Interviewer: The target is the bacterial CRISPR type III-B protein Cmr5: MAEKAKHIEQERAEWALKTIRTLKETKDANKKELLSHIRKLPSHIQSSGLAQTLLFYDGKQKRLATELARHLDLLKGNQGNTADAVKELVKSAENVRRKTRDALSAAQWLKRFAEVELEAGDQKQQGAD

The starting design is a nanobody, numbered sequentially along its chain: QVQLVETGGGLVQTGGSLRLSCKASGRTALITNFGWFRQAPGKERDFVAKIDVSNGEITYADSVKGRFTISRDNASNMVYLLMNNLKPEDTAVYYCAAERYRIENGEIGDPYIYWGQGTQVTVSS

Computed backbone of the complex, before any changes:
Amino acid sequence: MAEKAKHIEQERAEWALKTIRTLKETKDANKKELLSHIRKLPSHIQSSGLAQTLLFYDGKQKRLATELARHLDLLKGNQGNTADAVKELVKSAENVRRKTRDALSAAQWLKRFAEVELEAGDQKQQGAD
Amino acid sequence: QVQLVETGGGLVQTGGSLRLSCKASGRTALITNFGWFRQAPGKERDFVAKIDVSNGEITYADSVKGRFTISRDNASNMVYLLMNNLKPEDTAVYYCAAERYRIENGEIGDPYIYWGQGTQVTVSS
């Protein structure tokens, strides 16, 4: 495995964990609903495509949709909405294909961390180490 | 890699107070919790306090409950241990620790644990 590929995966994992923690601290957050929607995110992207997924999630988990869009460089800063992201996405077929591949990888990390962080309540730490 | 540097140790009389600080730097994004441990001469390293990064839950060893307070400043990656009503048996080297998710081939592996160099706390009569 190339060293650059390992670095990119590390950065995706870091982004995903930061995003999960941000989302669960959002006022009025429903952890069960958030977890349910994130678990379905990778398959939704695969079956319906990235553009449709962003628009669907805008109604269900708006902050998640905009954070994913920002991660994919489809939005600049903290302004803009999912419609703006979709306009940017569909500028070319190559952009759609590349960003969709990146989105699937990011969504898998979101799912992995959602499962350990949104169901977590057990810690346990006693003694050394 | 994560680096942890403790400060704030020193000599204090019984009944006194000290505040330890720990600054975390490096690849801190995957940290799951911070902790304080201590080791007296000839003894094993003992748990003192822990704070969960994700939900803010705090755990104390029974021997320090009500006397010690752990806190964290998320923005600066600083972790603190306020130690009140110190006793001679609190004399030890205090270590900051951080547990971090390990990322391995697209999965979350067994976590890493990182330790600081330690800071000496000495409580005299």

How does it sit?

Designer: It lies across a helical face of Cmr5. In CDR1, R27 forms a salt bridge with the target's E14, A29 rests on E14, L30 covers E14 and L17, and the I31 backbone hydrogen-bonds to R21. In CDR2, V53 meets the target's R21 and S54 hydrogen-bonds to E117. In CDR3, Y101 lies against the target's L17, F113 and V116 and also bonds to E117. The binder's I103 touches A13 and W109, its G106 backbone bonds to R112, and its I108 leans on R112 and F113. These structures, and every verdict on whether binding rises, falls or holds, come from computation rather than measurement.

Interviewer: What happens with S54Y, I103V and E107Q?

Designer: Affinity is expected to stay about level, so the starting design stands. The pose shifts, and Y54 trades serine's hydrogen bond to the target's E117 for contact with L17 and R21. The target's R21 gains a salt bridge with the binder's D52 but loses its bond to I31. V103 keeps isoleucine's partners, and Q107 remains peripheral. Gains and losses may cancel.

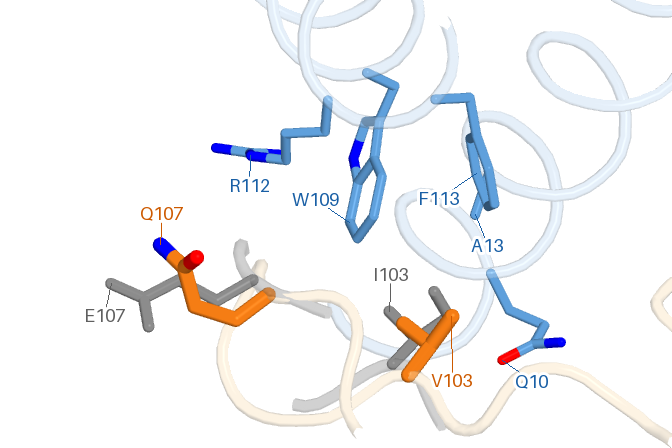
I103V and E107Q near the target's Q10, A13, W109, R112 and F113, with old side chains gray, new ones orange and target residues blue. Each close-up shows one of several predicted models, with close polar atoms joined by dashes; a bond that most other predictions lack is treated as absent in the text.

Interviewer: And T32I, N105G, E107Q and G109L?

Designer: This mutant is predicted to boost binding and becomes the best design so far. I32 only grazes the target's R21, as threonine does, and Q107 likewise grazes W109. G105 now brushes E9, while L109 makes no lasting contact. Elsewhere, the binder's S54 gains contact with R21, and I103 moves from A13 to Q10. Glycine might let CDR3 settle differently, but the contacts leave the gain largely unexplained.

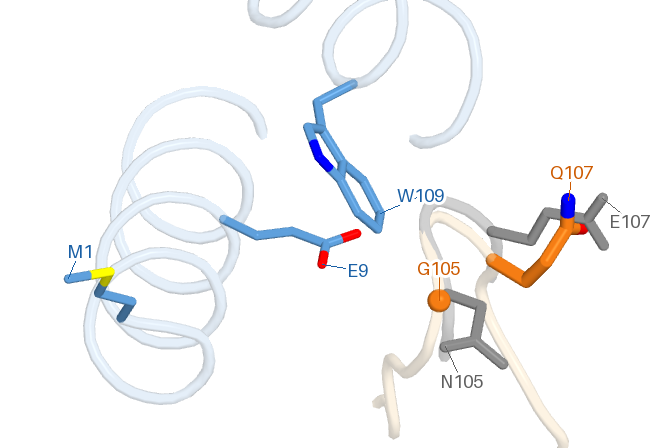
E107Q and N105G beside the target's M1, E9 and W109.

Interviewer: What about I32T, G105N and Q107E, with Y112T?

Designer: That is computed to be unfavorable. Only the slight touch between position 105 and the target's E9 disappears, and the binder's residue 112 stays off the interface. The three reversals may surrender the earlier gain, though Y112T could also contribute.

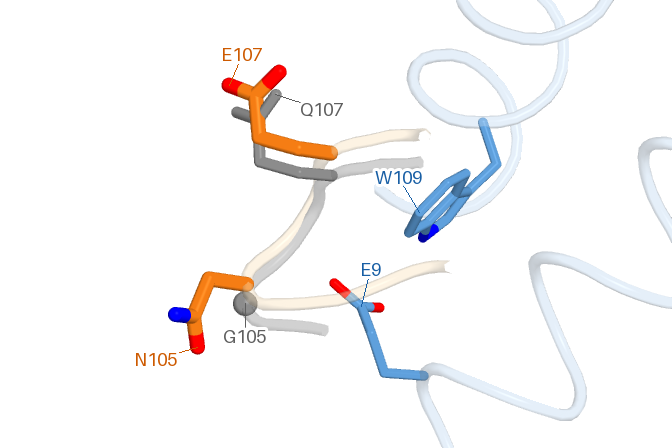
Q107E and G105N with the target's E9 and W109.

Interviewer: How do L30Y, I32D, Y101F and Q107D fare?

Designer: They are expected to reduce affinity sharply, and no reliable pose emerges. In the best design so far, L30 nestles against the target's E14, L17 and F113, where tyrosine may be too bulky. Phenylalanine at 101 lacks the hydroxyl for bonding to E117, and the aspartates add charge at the margins. Any of these could matter.

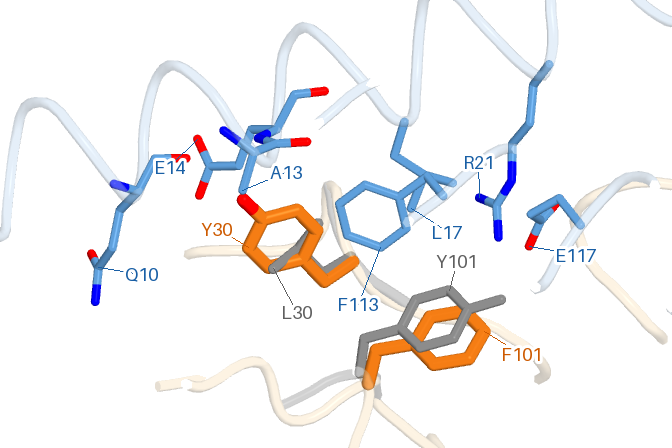
L30Y and Y101F laid onto the earlier pose, near the target's E14, L17, F113 and E117.

Interviewer: What comes of A29G, S54Y and I58T?

Designer: Together they are expected to enhance affinity, making this the best design so far. Serine at 54 touches the target's R21 and hydrogen-bonds to K24 and E117; tyrosine instead spreads over L17, K18 and R21. An aromatic ring suits leucine and the hydrocarbon stems of lysine and arginine. The binder's I32 now presses against R21 and D52 forms a salt bridge with it, while the backbone bonds from I31 to R21 and G106 to E9 go. G29 eases off E14, and T58 stays clear of the target.

The closer hold on R21 plausibly helps. Still, S54Y also appears in the first mutant with no predicted gain, so its surroundings probably count.

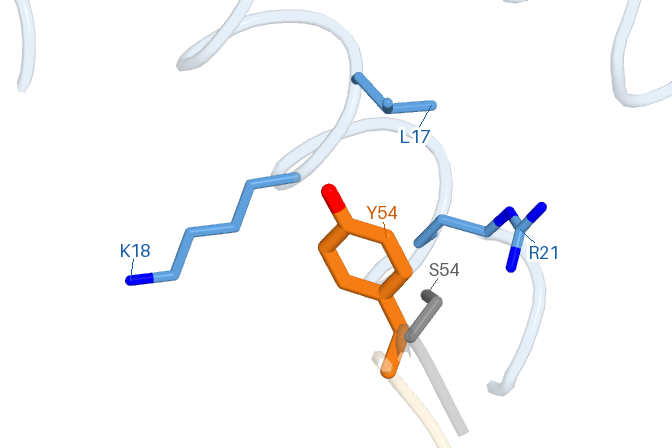
S54Y against the target's L17, K18 and R21, with the old binder laid onto the new pose.

Interviewer: What do N33G, F34Y and N55S do?

Designer: They are predicted to diminish binding. Binder positions 33 and 34 make no sustained contact before or after, and 55 merely skims the target's E25 either way. I103 does lose its contact with Q10, so an indirect effect on loop support is possible.

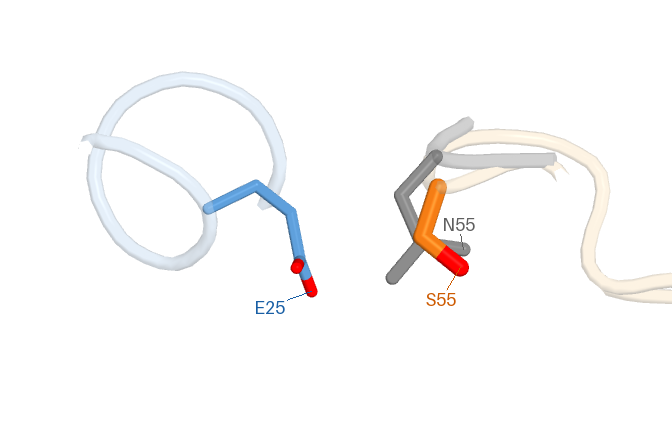
N55S next to the target's E25.

Interviewer: Suppose the substitutions are D52G, Y54L, Y101Q and I108F.

Designer: That is computed to be strongly unfavorable, with no dependable placement. Glycine cannot make D52's salt bridge to the target's R21. Both tyrosines lose the rings that meet L17, and phenylalanine may crowd R112 and F113 where I108 fits. The blame cannot be divided among them.

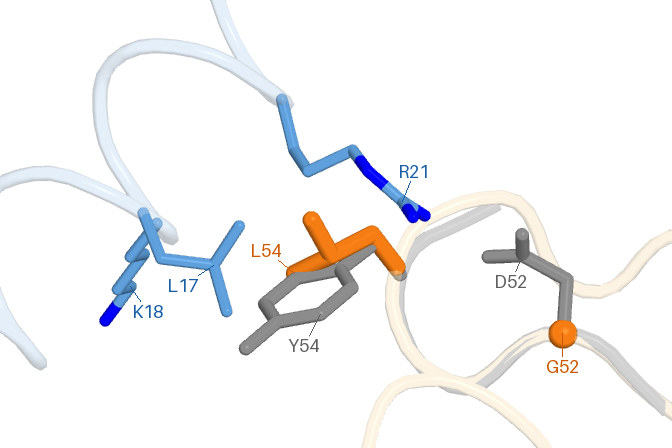
Y54L and D52G laid onto the earlier pose, by the target's L17, K18 and R21.

Interviewer: And L30N, D52E and I103N?

Designer: They are predicted to diminish binding greatly, and the binder's position becomes uncertain. The asparagines put polar amides where L30 covers the target's L17 and I103 meets W109, which probably costs hydrophobic contact. Glutamate keeps D52's charge, though its extra length could misalign the bridge to R21.

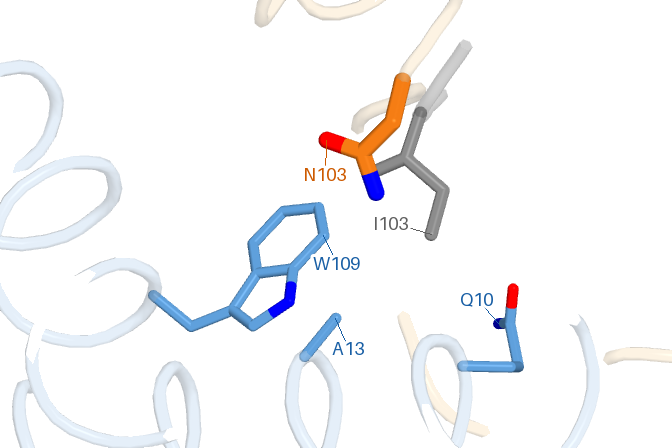
I103N laid onto the earlier pose, with the target's Q10, A13 and W109.

Interviewer: How about I32R, I103V and G106D?

Designer: This mutant is expected to reduce affinity steeply and has no trustworthy pose. Arginine at 32 would bring a positive charge up to the target's R21. Aspartate might seem a match for R112, but G106 bonds to it through the backbone, whose shape may depend on glycine. I103V is a weaker suspect, since the first mutant accommodates it.

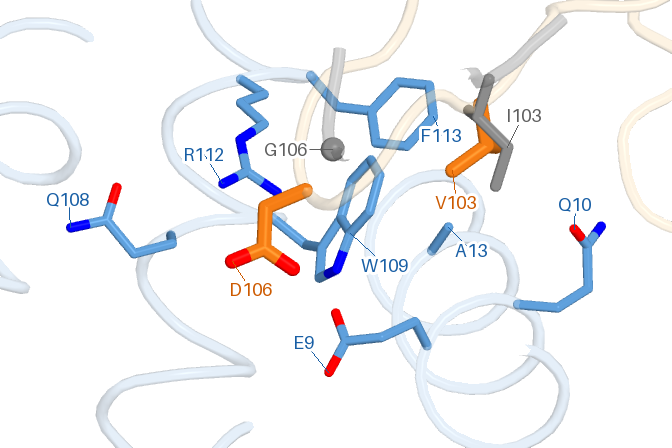
I103V and G106D laid onto the earlier pose, near the target's Q10, W109 and R112.

Interviewer: What follows from G29Y, L30E, Y54W and G106L?

Designer: The combination is computed to be highly unfavorable, and its docking is unresolved. Glutamate at 30 would face the target's acidic E14 and nonpolar L17, suiting neither. The others add bulk where G29 skirts E14, Y54 covers L17, K18 and R21, and G106 bonds to R112, so crowding is also plausible.

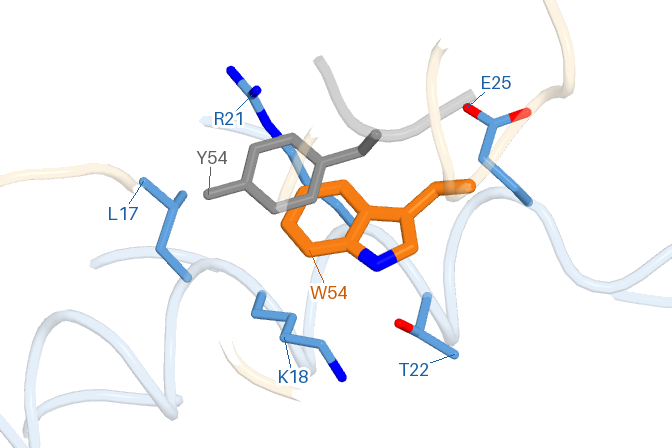
Y54W among the target's L17, K18, R21, T22 and E25.

Interviewer: Where do I32E, Y54E and Y101L lead?

Designer: They are predicted to diminish binding heavily, leaving no credible pose. Glutamates could in principle pair with the target's K18 and R21, but I32 and Y54 supply nonpolar surface there, which charge may not replace. Leucine at 101 also gives up the ring and the hydrogen bond to E117.

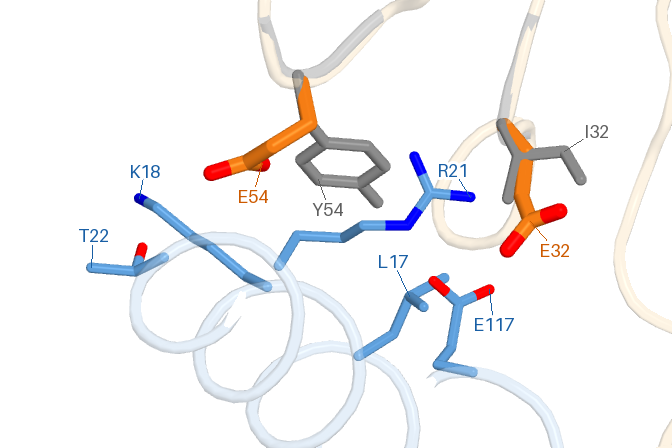
Y54E and I32E laid onto the earlier pose, beside the target's L17, K18 and R21.

Interviewer: What about R27Y, Y54F, G106H and I108A?

Designer: These are expected to reduce affinity by a wide margin, and the complex cannot be placed with confidence. In the best design so far, R27 hydrogen-bonds to the target's Q10, which tyrosine may not reproduce. Alanine at 108 would cover less of R112 and F113, and histidine could disturb the backbone bond at 106. Y54F keeps the ring, but its own effect is hidden.

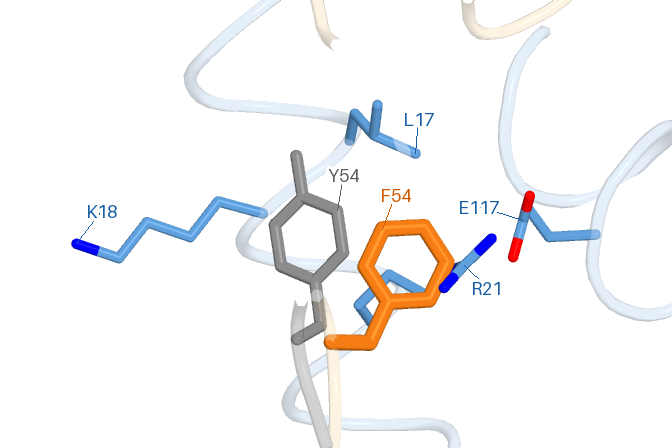
Y54F laid onto the earlier pose, with the target's L17, K18, R21 and E117.

Interviewer: And R27S, G29P, Y101S and I103V?

Designer: They are computed to be very unfavorable, with no clear binding geometry. Serine is probably too short to reach the target's Q10 from 27, or to fill Y101's place against L17, F113 and V116. Proline restricts the CDR1 backbone, and valine trims the side chain facing W109.

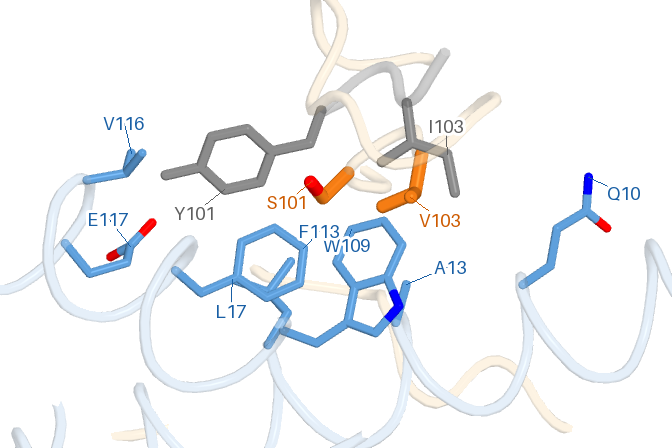
I103V and Y101S near the target's Q10, L17, W109, F113, V116 and E117.

Interviewer: How does a mutant with I32M, G106S and I108T do?

Designer: It is predicted to diminish binding severely, and no convincing pose remains. Methionine stays nonpolar beside the target's R21 but is more flexible than isoleucine. Serine constrains the backbone that bonds to R112, and threonine offers F113 a smaller, more polar partner. Together, modest changes appear enough to unsettle this interface.

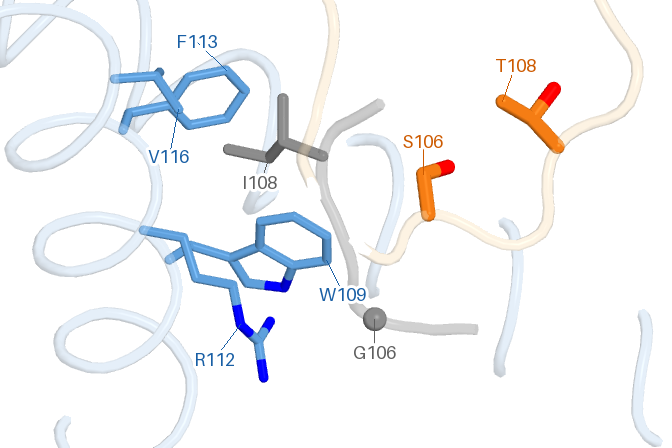
I108T and G106S laid onto the earlier pose, by the target's W109, R112, F113 and V116.

Interviewer: What happens with G29A, L30I and Y101R?

Designer: They are expected to reduce affinity substantially, and the arrangement is left in doubt. Alanine at 29 is compatible with the earlier designs, so the other two look likelier causes. Isoleucine branches differently against the target's E14 and L17. Arginine might reach E117, but would put a charge into the nonpolar patch Y101 occupies.

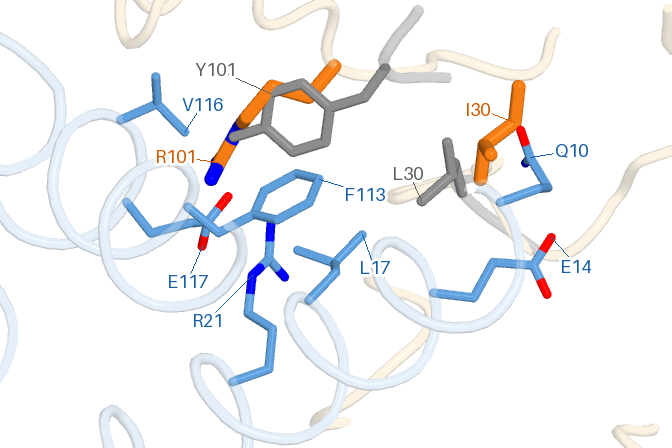
Y101R and L30I laid onto the earlier pose, near the target's E14, L17, F113 and E117.

Interviewer: And L30I with Y54F, G106N and I108N?

Designer: That is computed to be markedly unfavorable, again without a reliable pose. The first two retain nonpolar surface for the target's L17. The asparagines alter both binder residues holding R112, and the one at 108 seems poorly suited to F113. The conservative pair still cannot be judged separately.

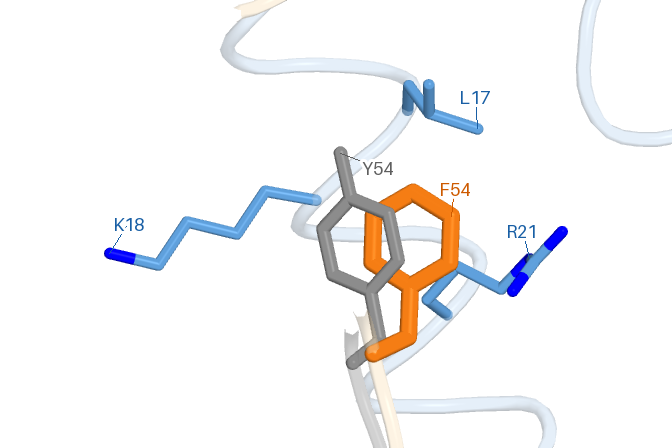
Y54F laid onto the earlier pose, against the target's L17, K18 and R21.

Interviewer: What do G29K, Y101D and I103V give?

Designer: They are predicted to diminish binding drastically. The binder shifts, and D101 forms a salt bridge with the target's R21 in place of tyrosine's contacts with L17, F113, V116 and E117. The binder's I32 and D52 lose R21, and Y54 slides off L17 toward T22 and E25. K29 meets W15 and K18, while V103 makes a backbone bond to Q10 but leaves W109. The new contacts apparently cannot repay the lost hydrophobic ones.

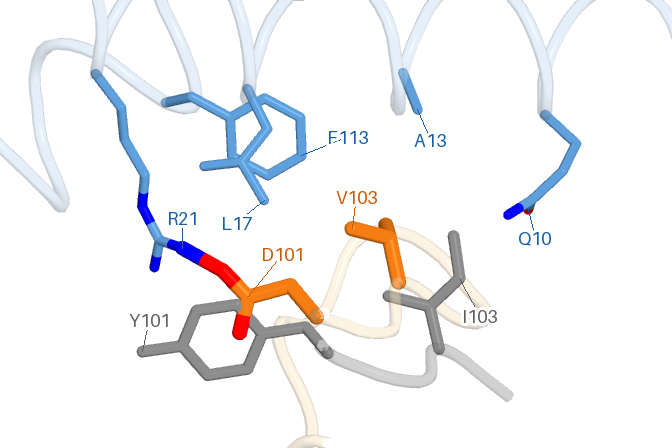
Y101D and I103V with the target's Q10, L17, R21 and F113, the old binder laid onto the new pose.

Interviewer: Which design is best overall?

Designer: The one carrying A29G, T32I, S54Y, I58T, N105G, E107Q and G109L. It is predicted to bind far better than the start, with moderate confidence in its interface.

Its sequence is: QVQLVETGGGLVQTGGSLRLSCKASGRTGLIINFGWFRQAPGKERDFVAKIDVYNGETTYADSVKGRFTISRDNASNMVYLLMNNLKPEDTAVYYCAAERYRIEGGQILDPYIYWGQGTQVTVSS

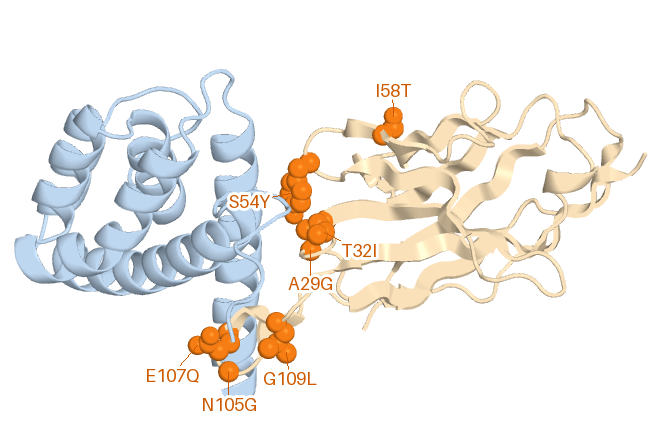
The whole final complex, with the target pale blue, the binder pale orange and side chains that differ from the start as orange spheres.

Interviewer: What does this target want from a binder?

Designer: The predictions favor covering its hydrophobic patch. That means tyrosine at binder position 101 against L17, F113 and V116 with a hydrogen bond to E117, leucine at 30 by L17, and nonpolar branched side chains at 103 and 108 for W109 and F113. Around the target's R21, they favor isoleucine at 32, tyrosine at 54 and aspartate at 52 for the salt bridge. Glycine at 106 bonds to R112 through its backbone, and arginine at 27 bonds to Q10.

Because the substitutions come in groups, these individual preferences are inferences. The predictions argue against putting charged or small polar residues at the hydrophobic contacts, adding a side chain at 106, or trading Y101's packing for a salt bridge.